Client: This site on an Actinomycetes thioredoxin mixes greasy side chains with exposed backbone and polar helix residues. How can a nanobody cover the grease while satisfying the polar groups?

The target: MATQTLTQQNFDEVITGNDVVLVDFWASWCGPCRSFAPTFEASSEKHTDVVHGKVDTEAEQGLAAAANIRSIPTIMAFREGVLVFAQPGALPPAALEDLVTQVKGLDMDEVRKQIAEQASAAE

The starting nanobody: EVQLVESGGGLVQAGGSLRLSCAASGSTISGHAVGWYRQAPGKQRVVVASIGFNGFTLYSNSVKGRFTISRDNAKNTVYLQMNSLKPEDTAVYYCWLAINPYKMYWGQGTQVTVSS

Structure prediction before any mutation:
């Protein structure tokens, strides 16, 4: 499955409607983003059960501002609608593979427990 | 609001060690993604290490085996233990924090200089 363009209109729907979503925040003027794009595309063709979304930060300035993106590329990973990983900077192919494996291996019952505990403690 | 303050940088000889700290205020670091990246003079920003939700870690190949990322939730602080330092590790090191649903927060950086 090829990469999917994410916009402010579809971002939340895609994130919440799919089990695993990886997001690449990028821009055409960004050299490291262009260098990373083949790695992200290859991952999307290998892991067809994972949504690989791309946010063009020039076209989606509102979404980028809401995320407070200050470095591109930035990679985010979502599992069952929950942000479970983020990293400013590109990933080498092996690290991107490891990220996919780690996200798929998360115990989401434990993740949801920790989120609930954080909400209580933040009072 | 949310603030990240790095410390622990400095000048060190090759082969030496440093421990960087990133103290967070305005939000907890528990259960969030946190990490470090660095930028050397005249170079692009590069990833160093990240901790995801539930504590899994990723390292760049250039630091794997030499650097260890950790966090102390009681102190609301992220650490980067840097061992076997090389001159190519010279850079400004920045911490970052990602909070659900998808907002990033960034530190101002701490300088690490490794002399040969």
């Amino acid at each position: 499955m090829a990469t999917q363009t994410l916009t402010q209109q579809n971002f939340d729907e895609v994130i919440t409607g799919n089990d695993v979503v990886l997001v690449d925040f990028w821009a055409s003027w960004c050299g490291p983003c262009r260098s990373f794009a083949p790695t992200f595309e290859a991952s999307s063709e290998k892991h067809t059960d994972v949504v690989h979304g791309k946010v063009d930060t020039e076209a989606e300035q509102g979404l980028a501002a809401a995320a407070n993106i200050r470095s591109i590329p930035t990679i985010m990973a979502f599992r069952e609608g929950v942000l479970v990983f983020a990293q400013p900077g590109a990933l080498p192919p092996a690290a991107l593979e490891d990220l996919v494996t780690q996200v798929k291996g998360l115990d989401m019952d434990e993740v949801r427990k920790q989120i609930a505990e954080q909400a209580s403690a933040a009072e | 609001e949310v603030q990240l303050v790095e410390s622990g940088g400095g000048l060190v000889q090759a082969g030496g060690s440093l421990r960087l700290s990133c103290a967070a205020s305005g939000s907890t670091i528990s259960g969030h993604a946190v990490g470090w990246y660095r930028q050397a003079p005249g170079k692009q920003r590069v990833v160093v290490a990240s901790i995801g939700f539930n504590g899994f870690t990723l390292y760049s190949n250039s630091v794997k085996g030499r650097f260890t990322i950790s966090r102390d939730n009681a102190k609301n602080t992220v650490y980067l233990q840097m061992n076997s330092l090389k001159p190519e590790d010279t850079a400004v090191y920045y911490c970052w924090l990602a909070i659900n649903p998808y907002k990033m927060y960034w530190g101002q950086g701490t300088q690490v200089t490794v002399s040969s």

Consultant: We can compare each nanobody mutant with the baseline, the best design so far. All structures and outcomes are computed, not measured, and real binding may differ. Numbering is sequential along each chain.

Client: Does Phe56 to Thr, in CDR2, bring stronger binding?

Consultant: No, predicted binding weakens greatly. The ring rests against the target's Phe85, Leu99 and Gln102. With threonine, no reliable complex emerges, perhaps because too much nonpolar surface goes.

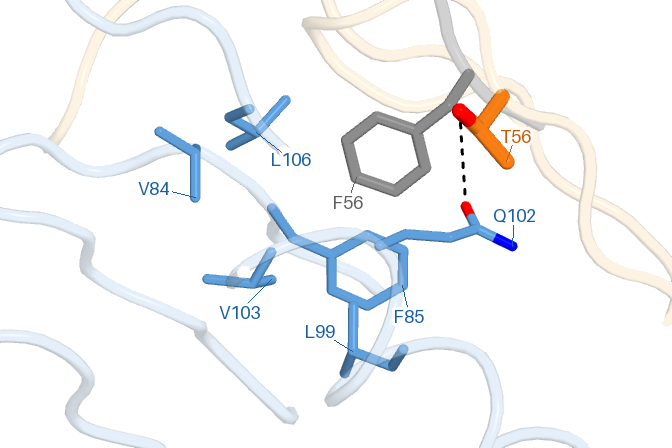
Phe56 to Thr, old side chain gray and new orange, with target residues including Phe85, Leu99 and Gln102 in blue. The close-ups each come from a single predicted structure, whose polar contacts are dashed; only those that persist from model to model count as bonds in the text.

Client: If CDR2 acquires Phe53 to Asp, which way does binding move?

Consultant: Most likely far downward, with no dependable placement. Phe53 lies against the target's Val84, Val111, Gln114 and Ile115, a largely greasy patch where burying a charge is probably costly.

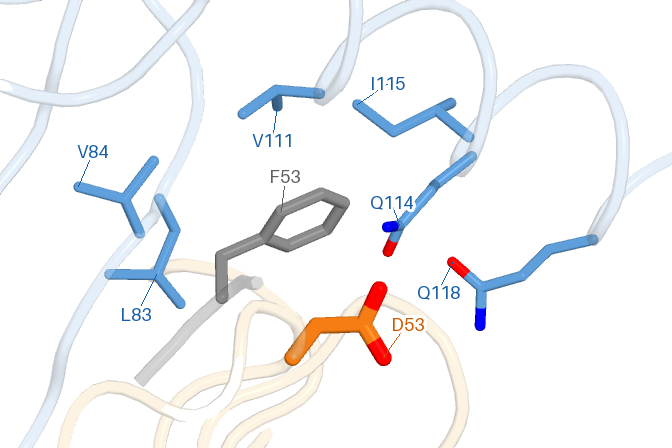
Phe53 to Asp, overlaid on the earlier pose, near target Val84, Val111 and Ile115.

Client: True or false: Met104 to Val, in CDR3, boosts affinity.

Consultant: False; predicted affinity plunges, and the docking becomes uncertain. Methionine touches target Met76 while its backbone hydrogen-bonds to target Ala67 and Asn68. Short, branched valine may disturb that arrangement.

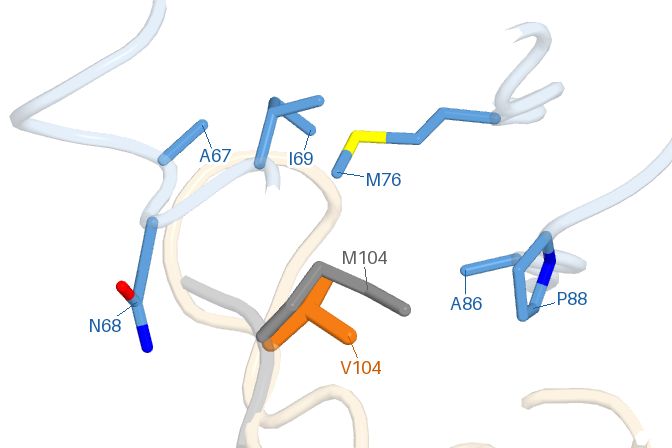
Met104 to Val, overlaid on the earlier pose, near target Ala67, Asn68 and Met76.

Client: Is Ile99 to Asp, in CDR3, an upgrade or a downgrade?

Consultant: A predicted upgrade, and the new baseline. Either residue only grazes target Leu83, and the binder's Tyr37 and Asn100 lose packing, so the contacts don't explain the gain.

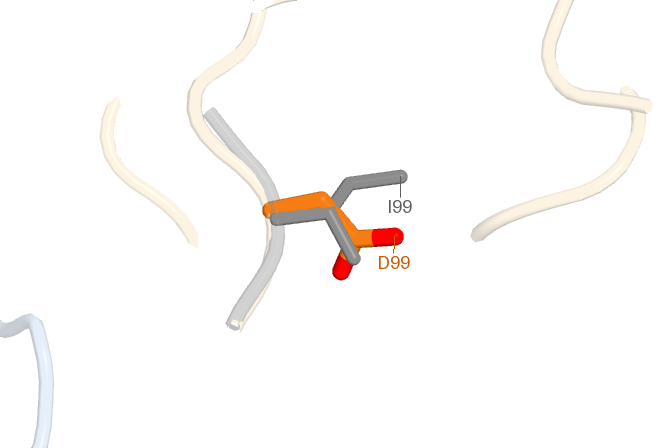
Ile99 to Asp, with no target residue close enough to draw.

Client: Does Tyr102 to Gly, also in CDR3, weaken the interaction?

Consultant: No, the modelled interaction is essentially unaffected, and the baseline stays. Tyrosine nestles among the target's Phe11, Leu63, Ala66, Ala67, Met76 and Phe78, whereas glycine hardly reaches the surface. Why that loss costs so little is unclear.

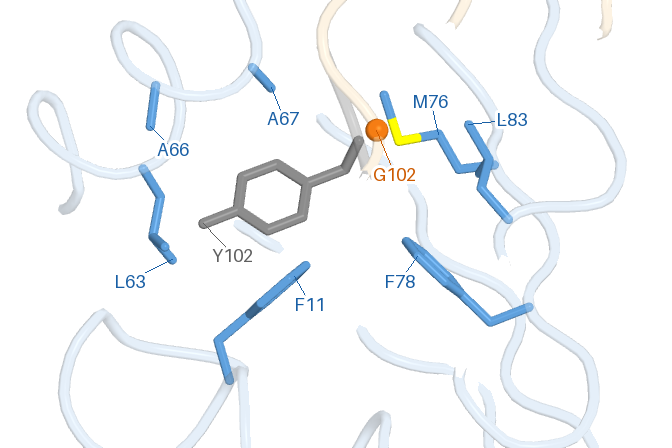
Tyr102 to Gly near target Phe11, Leu63, Met76 and Phe78.

Client: Does Phe56 to Val bind more strongly than the baseline?

Consultant: No, binding is expected to weaken. Valine still meets target Phe85 and Gln102 but misses Leu99, suggesting that reach matters on this patch.

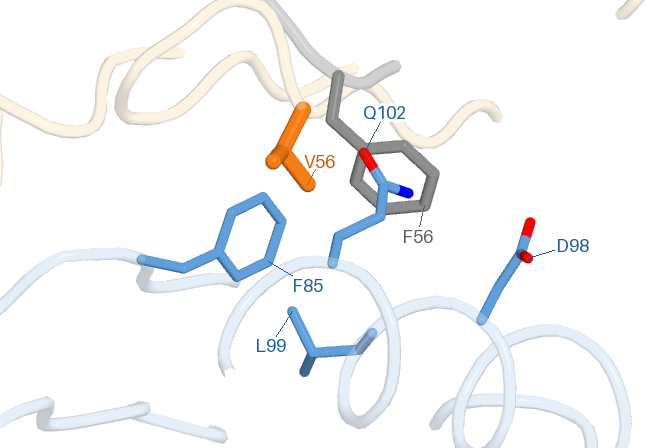
Phe56 to Val near target Phe85, Leu99 and Gln102.

Client: Suppose the baseline takes Tyr102 to Leu. Where does binding go?

Consultant: Downward, by prediction. Leucine keeps only target Phe11, Ala67 and Met76 from tyrosine's partners. Since glycine is tolerated, lost packing alone cannot explain this. A backbone hydrogen bond between binder Phe53 and target Val84 also disappears, hinting at a wider shift.

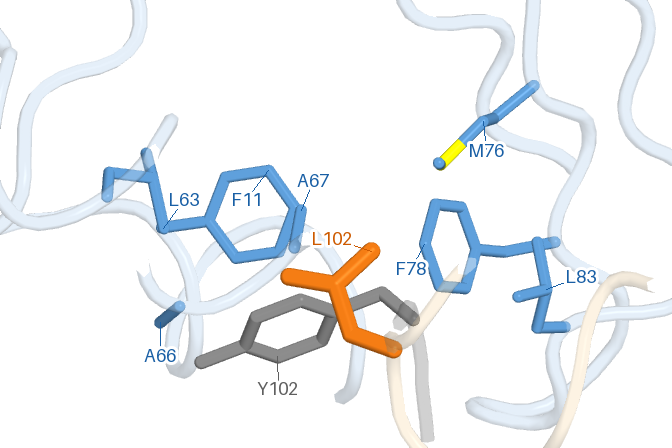
Tyr102 to Leu near target Phe11, Ala67 and Met76.

Client: True or false: Trp96 to Asn with Asn100 to Phe, both in CDR3, raises affinity.

Consultant: False; computed affinity falls steeply, leaving no trustworthy structure. In the baseline, Trp96 covers the target's Ala86, Gln87 and Pro88, and Asn100 hydrogen-bonds to the backbone of target Leu83. Losing either could be responsible.

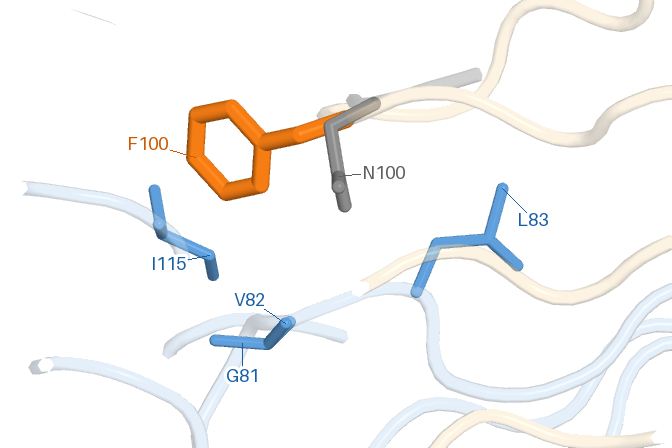
Asn100 to Phe near target Val82, Leu83 and Ile115.

Client: Upgrade or downgrade: Gly52 to Arg, in CDR2?

Consultant: A large predicted downgrade, with no settled binding mode. Glycine just brushes target Val84 and Phe85, and a long, charged side chain probably fits poorly beside them.

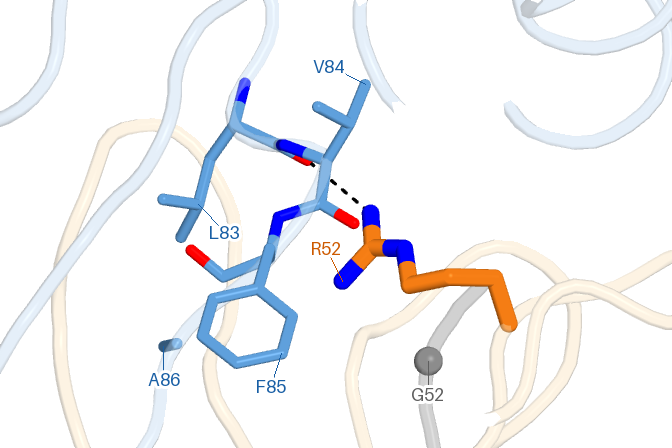
Gly52 to Arg near target Val84 and Phe85.

Client: Does Asn100 to Gln weaken the interaction?

Consultant: No, the modelled interaction tightens, and this becomes the baseline. Glutamine keeps the hydrogen bond to target Leu83's backbone and adds packing against that residue and target Ile115. Its extra methylene plausibly supplies reach while preserving the amide.

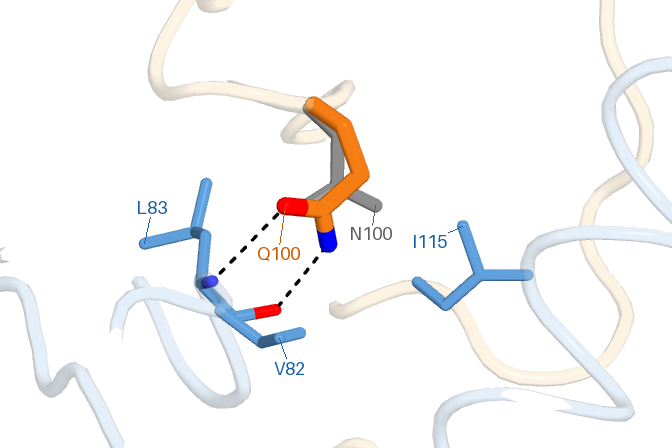
Asn100 to Gln near target Val82, Leu83 and Ile115.

Client: Do Ser30 to Asp, in CDR1, and Phe53 to Val together strengthen binding?

Consultant: Yes, stronger binding is predicted, and both carry forward. Valine preserves the backbone bond to target Val84 and stays against Val111, trading the target's Gln114 and Ile115 for Leu106. Unlike aspartate at 53, it keeps this patch nonpolar. Binder position 30 loses its backbone bond to target Gln118, while binder Thr28 gains a hydrogen bond there. Neither change can take sole credit.

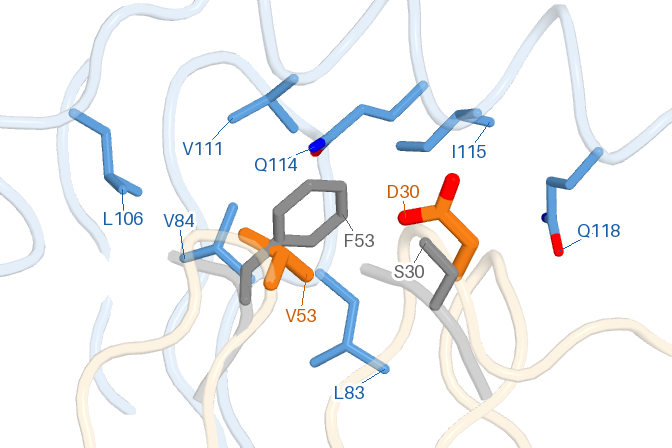
Phe53 to Val and Ser30 to Asp near target Val84, Leu106, Val111 and Gln118.

Client: With Ser50 to Arg in CDR2 and Ala98 to Met in CDR3, which way does binding move?

Consultant: Sharply downward is the expectation, and the complex is uncertain. Ser50 touches target Phe85 and hydrogen-bonds to Gln87, while Ala98 skims target Leu83 and Ala86. Either larger replacement might crowd this strand.

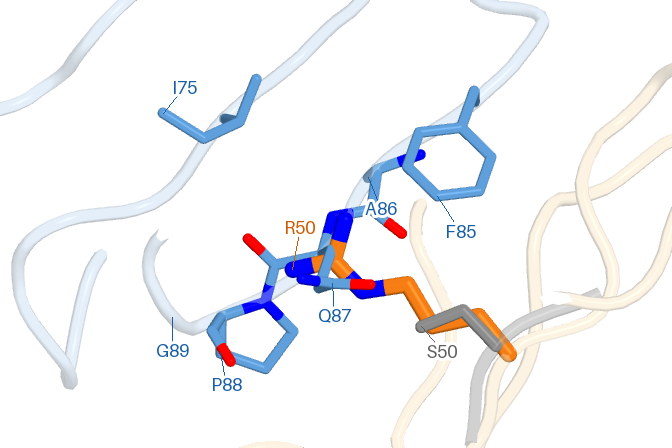
Ser50 to Arg, overlaid on the earlier pose, near target Phe85 and Gln87.

Client: True or false: Ser50 to Ile alone boosts affinity.

Consultant: False; predicted affinity drops heavily, with no convincing fit. Isoleucine adds bulk and lacks a hydroxyl to bond with target Gln87, so this spot seems to suit something small and polar.

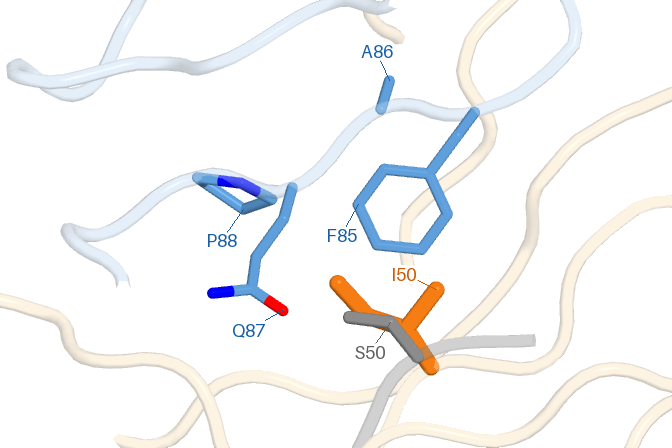
Ser50 to Ile, overlaid on the earlier pose, near target Phe85 and Gln87.

Client: Is the Ala98 to Tyr mutant an upgrade or a downgrade?

Consultant: A major downgrade, as modelled. Where alanine makes scant contact, tyrosine presses on the target's Thr74, Met76, Leu83, Ala86 and Gln87. But the binder's Gln44, Arg45 and Gln100 lose contacts with target Pro32, Arg70 and Leu83, respectively. The ring may act as a wedge, gaining local contact at the expense of overall fit.

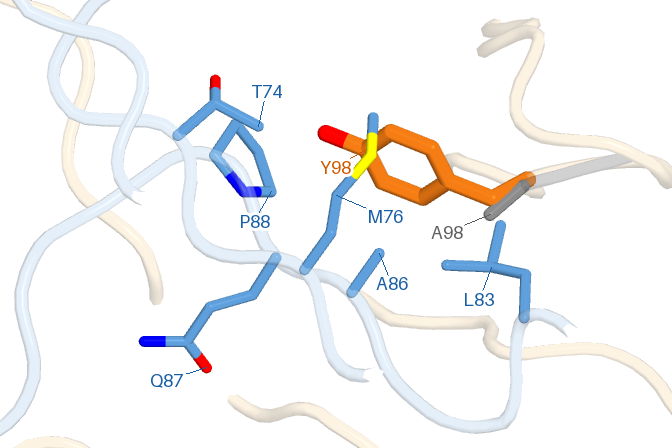
Ala98 to Tyr near target Thr74, Met76, Leu83 and Ala86.

Client: Does Gly52 to Leu with Phe56 to Tyr weaken the interaction?

Consultant: No, it is predicted to tighten, and both join the baseline. Leucine settles against target Phe85 and Leu99, which Phe56 previously covers. Tyrosine retains target Gln102 and hydrogen-bonds to target Asp98. They appear to divide the greasy and polar work, though their effects aren't separated. Binder Asp30 also gains a hydrogen bond to target Gln118.

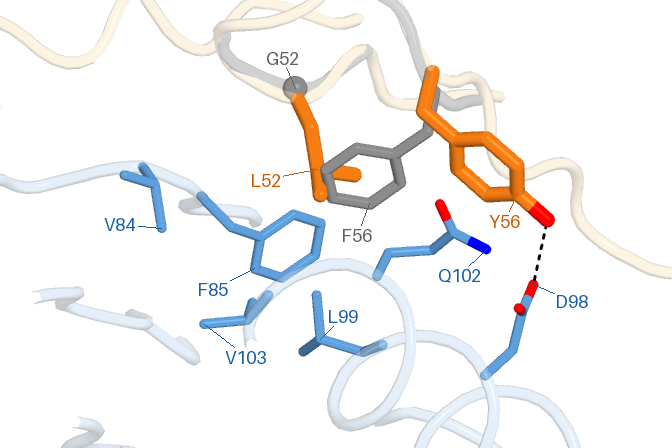
Gly52 to Leu and Phe56 to Tyr near target Phe85, Asp98, Leu99 and Gln102.

Client: Does Trp96 to Lys bring stronger binding?

Consultant: No, computed binding is far weaker. Lysine keeps a hydrogen bond to target Ala86's backbone but loses the ring's packing across Ala86, Gln87 and Pro88, suggesting that the broad, flat surface matters. Binder Arg45 also ends up near target Arg70, a like charge, and the binder's Asp30 and Tyr56 lose their hydrogen bonds.

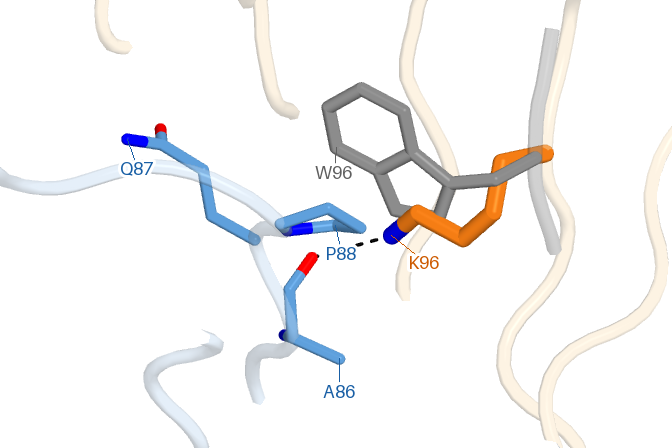
Trp96 to Lys near target Ala86, Gln87 and Pro88.

Client: Which design comes out best?

Consultant: The one combining Ser30 to Asp, Gly52 to Leu, Phe53 to Val, Phe56 to Tyr, Ile99 to Asp and Asn100 to Gln. It is predicted to bind far better than the start, with a confidently modelled interface.

Its sequence: EVQLVESGGGLVQAGGSLRLSCAASGSTIDGHAVGWYRQAPGKQRVVVASILVNGYTLYSNSVKGRFTISRDNAKNTVYLQMNSLKPEDTAVYYCWLADQPYKMYWGQGTQVTVSS

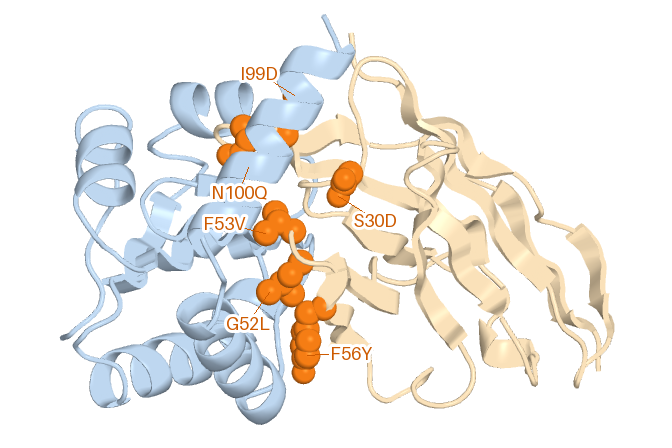
The final complex, target pale blue and binder pale orange, with side chains that differ from the start as orange spheres.

Client: So what does this target want from a binder?

Consultant: The predictions favor close packing along the target's Leu83 to Pro88 stretch, with hydrogen bonds to its backbone. On the binder, that means tryptophan at 96, glutamine at 100, a nonpolar residue at 53, and leucine at 52 paired with tyrosine at 56. They also favor keeping Met104 against target Met76, and keeping the binder's Ser50 and Ala98 small. Aspartate at 99 helps for unclear reasons, while at 30 it succeeds only as part of a pair. Position 102 accepts tyrosine or glycine better than leucine.

They argue against arginine at 52, aspartate at 53, lysine at 96, short branched residues at 56 or 104, and bulk at 50 or 98, even where that bulk adds contacts.